# Nanobody variants against the antitoxin HicB

Target, the bacterial antitoxin HicB: MKDMMRYRDYFGSVHYSDEDRVFFGRVEFIRALVSYEGTDVTSLRRSFEEAVDDYLETCQAAGHVPEKPFKGSFNVRVGAALHQRVAIAASQRGMTLNKFIVEVLEREAGKDLAV

Starting nanobody, numbered sequentially along the chain: EVQLVESGGGLVQPGGSLTLSCAASGFTVSSYTTAWYRQAPGKKRELVAGVGRKGIKDYMDSVKGRFTISRDNAKNSVYLQMNSLRAEDTAVYYCAAFLYKKRIYGQEYWGQGTLVTVSS

Folding the sequences together gives this model.
Amino acid sequence: MKDMMRYRDYFGSVHYSDEDRVFFGRVEFIRALVSYEGTDVTSLRRSFEEAVDDYLETCQAAGHVPEKPFKGSFNVRVGAALHQRVAIAASQRGMTLNKFIVEVLEREAGKDLAV
Amino acid sequence: EVQLVESGGGLVQPGGSLTLSCAASGFTVSSYTTAWYRQAPGKKRELVAGVGRKGIKDYMDSVKGRFTISRDNAKNSVYLQMNSLRAEDTAVYYCAAFLYKKRIYGQEYWGQGTLVTVSS
Repeated sequence: MKDMMRYRDYFGSVHYSDEDRVFFGRVEFIRALVSYEGTDVTSLRRSFEEAVDDYLETCQAAGHVPEKPFKGSFNVRVGAALHQRVAIAASQRGMTLNKFIVEVLEREAGKDLAV
Repeated sequence: EVQLVESGGGLVQPGGSLTLSCAASGFTVSSYTTAWYRQAPGKKRELVAGVGRKGIKDYMDSVKGRFTISRDNAKNSVYLQMNSLRAEDTAVYYCAAFLYKKRIYGQEYWGQGTLVTVSS
């Protein structure tokens, strides 16, 4: 993962706009566009945190469930053939399909983090 | 009543250009963060380009240099100029507006979408 700001389980990107001579970014890994800007590290960080707080408060006031990045579940479409092979492999190891998939994902995703 | 109405979609050859328009009514477009999203069949809706209330523009990497977002406050409209179109740009394009602010119970608004097909 690139260097990102973190606050209340949200992640914020950092970019520079030469046209406007500001740093800017957006809250990543959610559908809504929640953006912020600042002229230095301190003001950018503050704007990010305020944007997250404002997003959460607005969602709560509107009765919307705020979107959270990395809820621990997601959907994939793997096709019938792979689905069968994975289910059989998990069964042969005495595992649930979910547990087997989690172990495979941990192993493969861990390769990119230079653990 | 708040509305976002997209137009300008269509069929275009690879390398071609299209301009998408989003007319806003019921709110002032410059008071919101506005953006274009797209959704290809079987894919999640993804951000293409956005413009903040202060005019700061942001683009997804794959369209940077090819697409330009702009906002015309006098016409209360947002535009997406799409150049050098590729087959992977084929999607339904949605206009969206967001306002998240303390003491203002803002909303997220979406248009109905306009189809862009890039095919030879």

All structures and binding effects described here were predicted by computation, not measured in a laboratory.

## 1. T33→N

The first candidate carried T33→N in CDR1, where the threonine rested against target L33. In terms of binding HicB, the swap was predicted to make the nanobody inferior to the starting design, which remained the current lead. No reliable pose emerged, but asparagine was probably too polar a partner for the leucine.

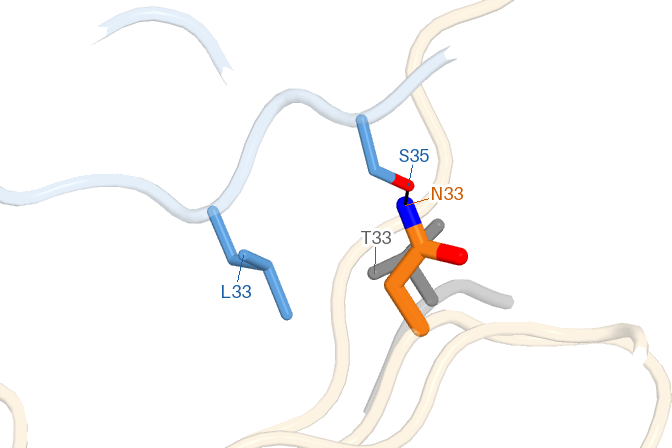
T33→N beside target L33 and S35, with the old side chain in gray, the new one in orange and target residues in blue. Here and below, any dashes link polar atoms that lie close in one sampled model; the text goes by what most predictions agree on, which may be fewer bonds.

## 2. Y105→P

Y105→P replaced a CDR3 tyrosine that lay against A61 in a target helix. The nanobody bearing it was predicted to stick less well than the current lead. Its placement was uncertain, though proline may have restricted the loop as well as removing the ring's contact.

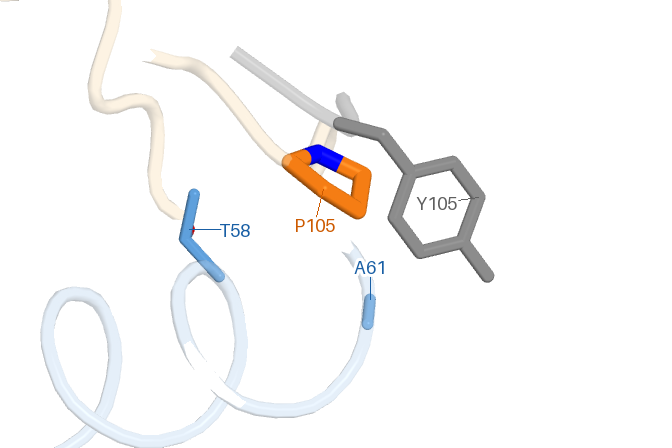
Y105→P, overlaid on the earlier pose, with target T58 and A61.

## 3. A35→R and F98→W

This candidate paired A35→R in CDR1 with F98→W in CDR3. The alanine grazed target L33, and the phenylalanine packed against target A32 and L33. What the pair did, basically, was reduce predicted binding. No convincing complex was obtained; two larger side chains may have crowded this patch, but neither could be blamed alone.

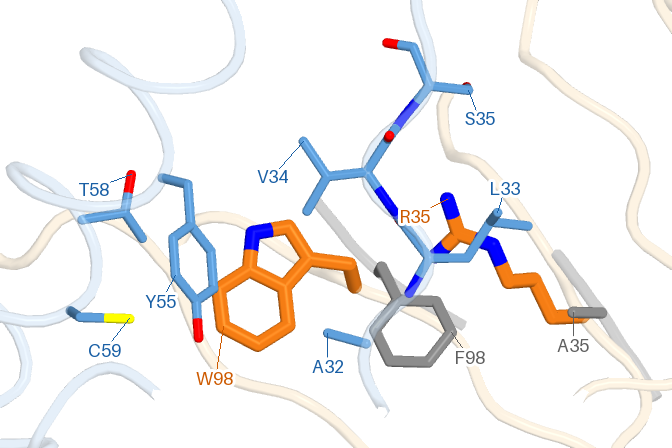
A35→R and F98→W, overlaid on the earlier pose, with target residues including A32, L33 and Y55.

## 4. Y100→F

Y100→F removed the hydroxyl from a CDR3 ring that contacted target A32, V34, Y55 and T58. For predicted binding, this made the candidate superior to the current lead, and the swap was carried forward.

Phenylalanine kept all four contacts, while binder I56 gained one with target E37 and binder Y105 lost its packing against target A61. The ring apparently sufficed for this largely nonpolar patch, although the contacts did not clearly explain the gain.

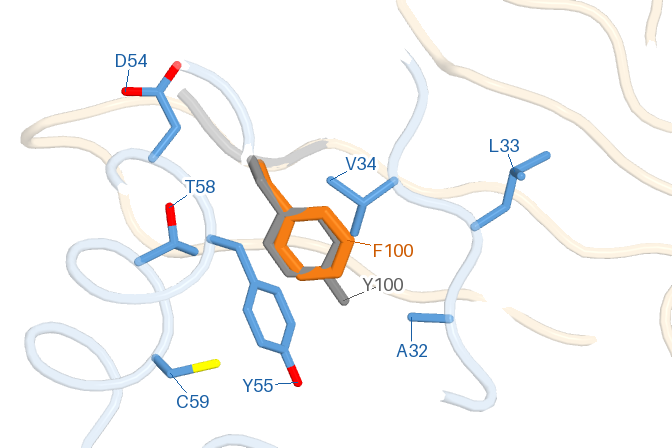
Y100→F among target residues including A32, V34, Y55 and T58.

## 5. Y105→P

Y105→P was tried on the F100 design, where the tyrosine only brushed target T58. This nanobody was predicted to hold the target far less well than the current lead. It had no dependable pose. With so little direct contact to lose, the cost probably came from proline's effect on the backbone.

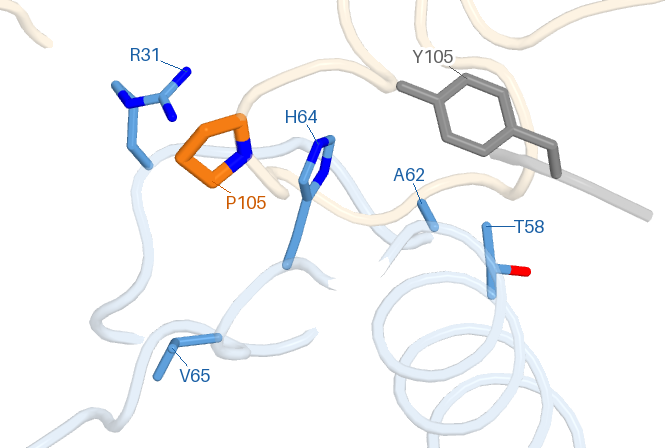
Y105→P, overlaid on the earlier pose, with target residues including T58, A62 and H64.

## 6. G55→A

G55→A added a methyl group to a CDR2 glycine in marginal contact with target D20. Its effect was to cut computed binding sharply relative to the current lead. The complex could not be modelled with confidence. Glycine allows backbone angles that alanine disfavors, and this loop may have needed them.

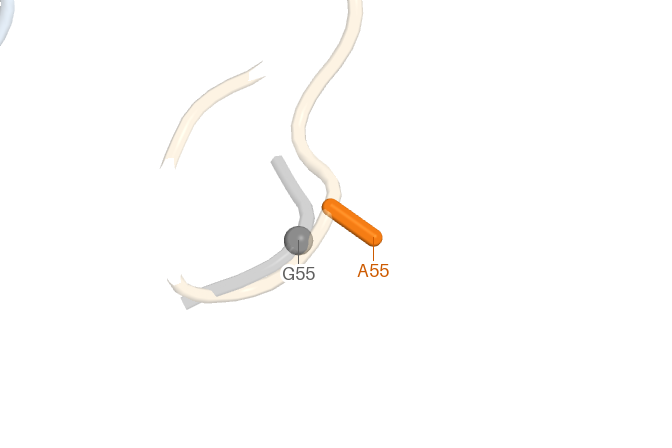
G55→A, with no target residue near enough to be drawn.

## 7. F98→V and K101→H

F98→V and K101→H came together in CDR3. The phenylalanine sat against target A32 and L33, and the lysine made a backbone hydrogen bond to target T58. In binding terms, the pair was predicted to leave the nanobody far inferior to the current lead. No trustworthy pose was found. Valine may have been too short to replace the ring, but the swaps were not tested separately.

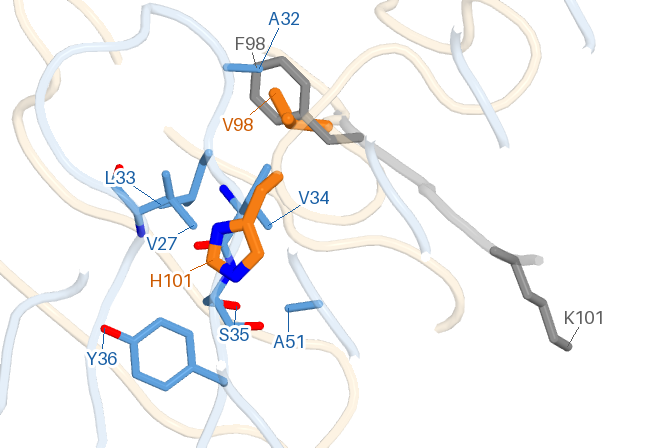
F98→V and K101→H, overlaid on the earlier pose, with target residues including A32, L33 and V34.

## 8. F100→H

F100→H changed the ring lying against target A32, V34, Y55 and T58. The candidate carrying histidine was expected to stick far more weakly than the current lead. Its contacts could not be assigned, but a smaller, more polar ring was likely a poor match for this hydrophobic surface.

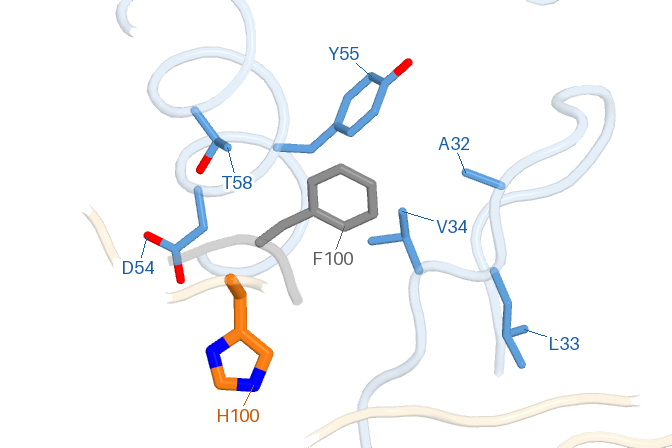
F100→H, overlaid on the earlier pose, with target residues including A32, V34 and Y55.

## 9. I104→T

I104→T altered a CDR3 isoleucine that only skimmed target T58. What it did was boost predicted binding, and this candidate became the current lead.

Threonine lightly touched target T58 and A61, and binder Y105 regained its packing against A61. Target T58 lost both its packing with binder F100 and its hydrogen bond with binder K101. A smaller, polar residue may have suited the interface edge and let the loop settle differently.

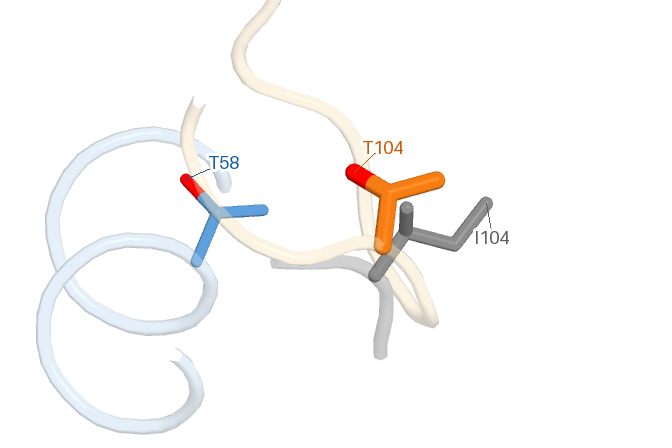
I104→T near target T58, with the old binder overlaid on the new pose.

## 10. F100→N

F100→N put a short amide in place of the ring touching target A32, V34 and Y55. As a binder, the result was predicted to be far inferior to the current lead. No reliable pose emerged; as with histidine, lost nonpolar bulk was the likely cause.

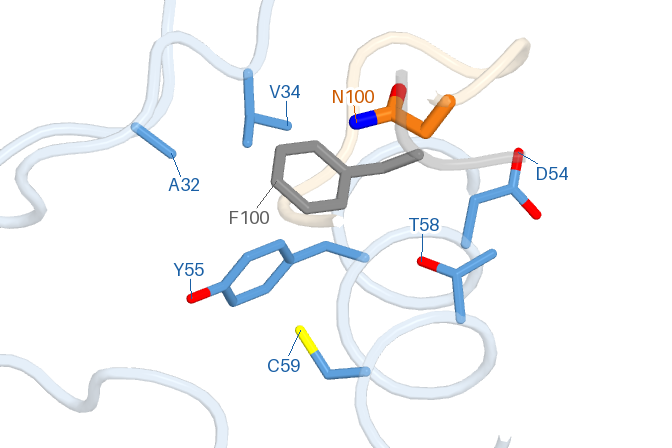
F100→N, overlaid on the earlier pose, with target residues including A32, V34 and Y55.

## 11. F100→Y and R103→G

This candidate combined F100→Y and R103→G in CDR3. The phenylalanine contacted target A32, V34 and Y55, while the arginine had no consistent partner on HicB. The nanobody bearing both was predicted to stick better than the current lead, and both were carried forward.

Tyrosine kept target A32 and Y55 and traded V34 for C59, while glycine made no lasting contact. Since phenylalanine had earlier outranked tyrosine, glycine may have helped by freeing the loop, but neither swap was isolated in this background.

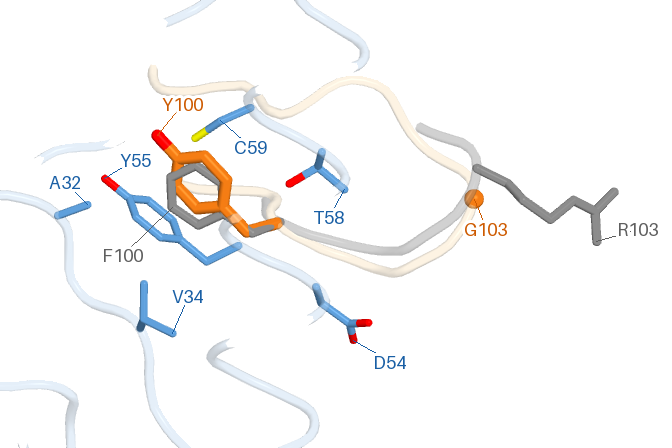
F100→Y and R103→G, with target residues including A32, V34, Y55 and C59.

## 12. T33→D

T33→D placed an acid where the CDR1 threonine met target L33. Basically, this reduced computed binding relative to the current lead. Aspartate still touched L33, but binder L47 lost its packing there, as did binder D58 against target R26. A charge beside the leucine was probably unfavorable.

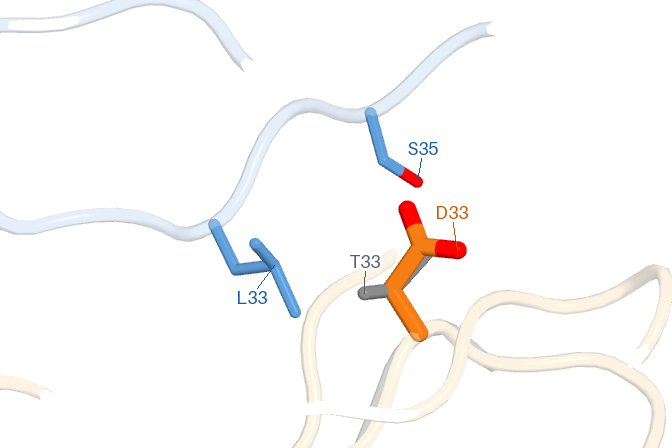
T33→D beside target L33 and S35.

## 13. D58→W

D58→W replaced a CDR2 aspartate that lay against target F24 and R26 and formed a salt bridge with the latter. In terms of predicted binding, it made the nanobody inferior to the current lead. Tryptophan kept only the packing against R26, and binder Y100 lost target A32. The extra bulk apparently could not make up for the charge pair.

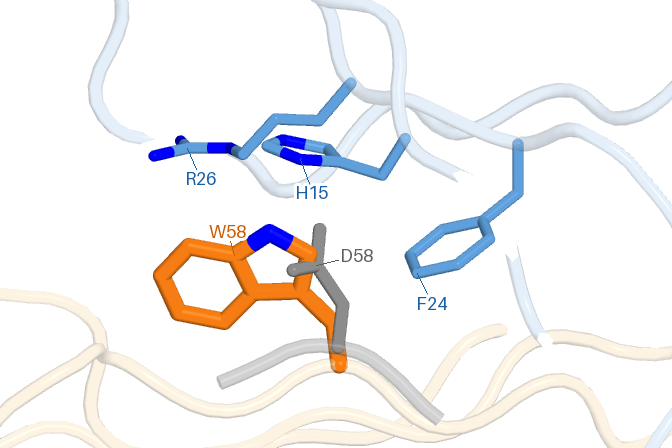
D58→W with target H15, F24 and R26.

## 14. T33→N

T33→N was applied to the current lead, whose threonine still rested on target L33. The resulting nanobody was predicted to stick far less well.

Asparagine packed against L33 and hydrogen-bonded to its backbone and to target S35. However, binder L47 lost target L33, and binder Y105 lost target A62. The new bonds may not have repaid the cost of burying an amide and disturbing other contacts.

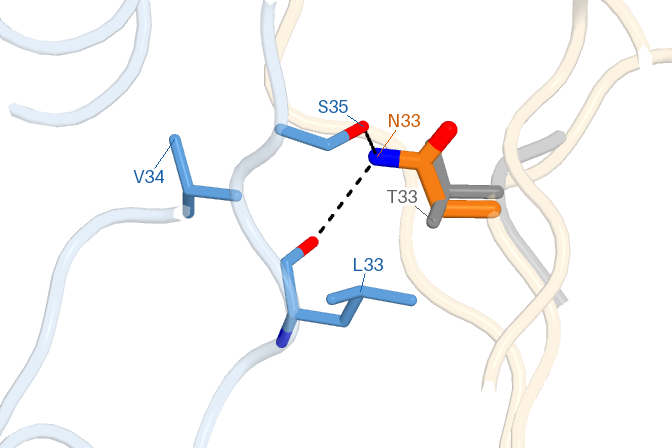
T33→N with target L33, V34 and S35.

## 15. Y100→N

Y100→N removed the ring contacting target A32, Y55 and C59. What the swap did was drop predicted binding far below that of the current lead. The pose was uncertain, but the result again suggested a need for a large aromatic residue here.

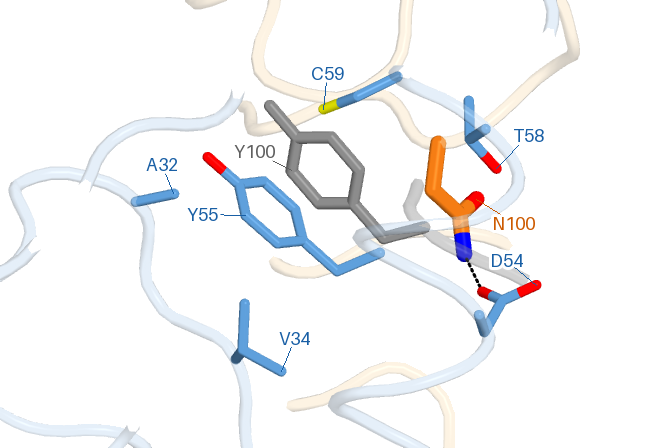
Y100→N with target residues including A32, Y55 and C59.

## 16. T104→G and Y105→G

T104→G and Y105→G stripped two CDR3 side chains. The threonine grazed target T58 and A61, and the tyrosine covered target A61 and A62. For binding, the pair was predicted to make the candidate inferior to the current lead.

G104 brushed target E57, T58 and A61, and G105 only just reached A61. Binder Y100 exchanged target A32 and C59 for V34, D54 and T58, while binder D58 lost its packing against target R26. Lost helix coverage or excess flexibility could have been responsible, and the two swaps' effects could not be separated.

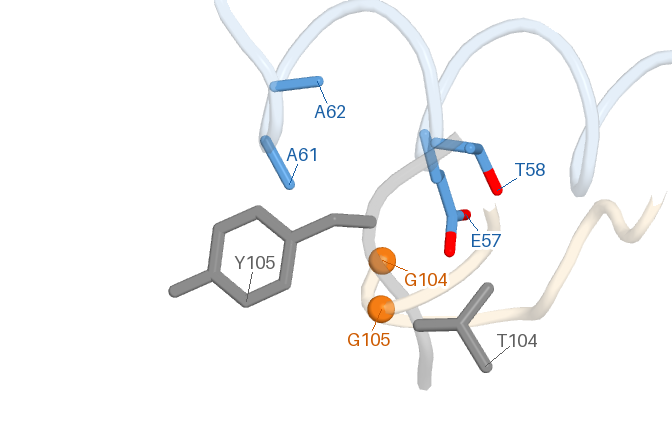
T104→G and Y105→G with target E57, T58, A61 and A62.

## The best design

Candidate 11 ranked best overall: EVQLVESGGGLVQPGGSLTLSCAASGFTVSSYTTAWYRQAPGKKRELVAGVGRKGIKDYMDSVKGRFTISRDNAKNSVYLQMNSLRAEDTAVYYCAAFLYKKGTYGQEYWGQGTLVTVSS

It differed from the start only by R103→G and I104→T, since position 100 had returned to tyrosine. It was predicted to bind far better than the start, with moderate confidence in the modelled interface.

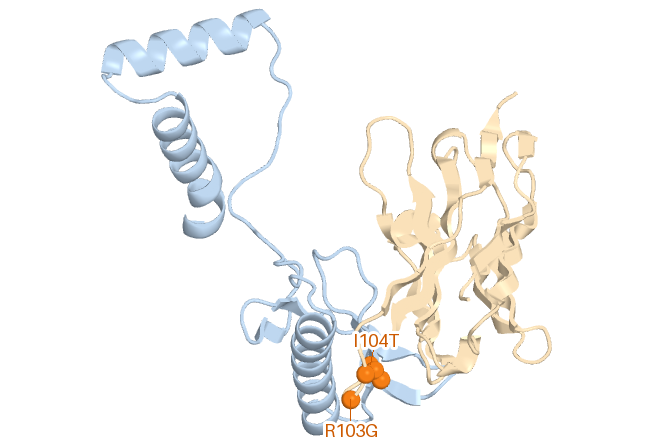
The final complex, with the target in pale blue, the binder in pale orange and side chains that differ from the start as orange spheres.

## What HicB wants from a binder

The predictions favored nonpolar packing around target A32 and L33, supplied by binder T33, L47, F98 and a phenylalanine or tyrosine at 100 that also reached target Y55. Along the target helix, they favored binder Y105 over A61 and A62, with small residues at 103 and 104. Binder G106 added a backbone hydrogen bond to target T58.

Salt bridges joined binder D58, K54 and E108 to target R26, E37 and R31, respectively, though only D58 was varied. Also untested were binder I56 against target D20, V22 and F24, binder W110 against target R31, and binder Y37, which hydrogen-bonded to the target backbone at R31 and L33.

The predictions disfavored asparagine or aspartate at binder position 33, alanine at 55, tryptophan at 58, histidine or asparagine at 100, and proline at 105. They also went against glycines at both 104 and 105, and against both paired swaps that replaced F98.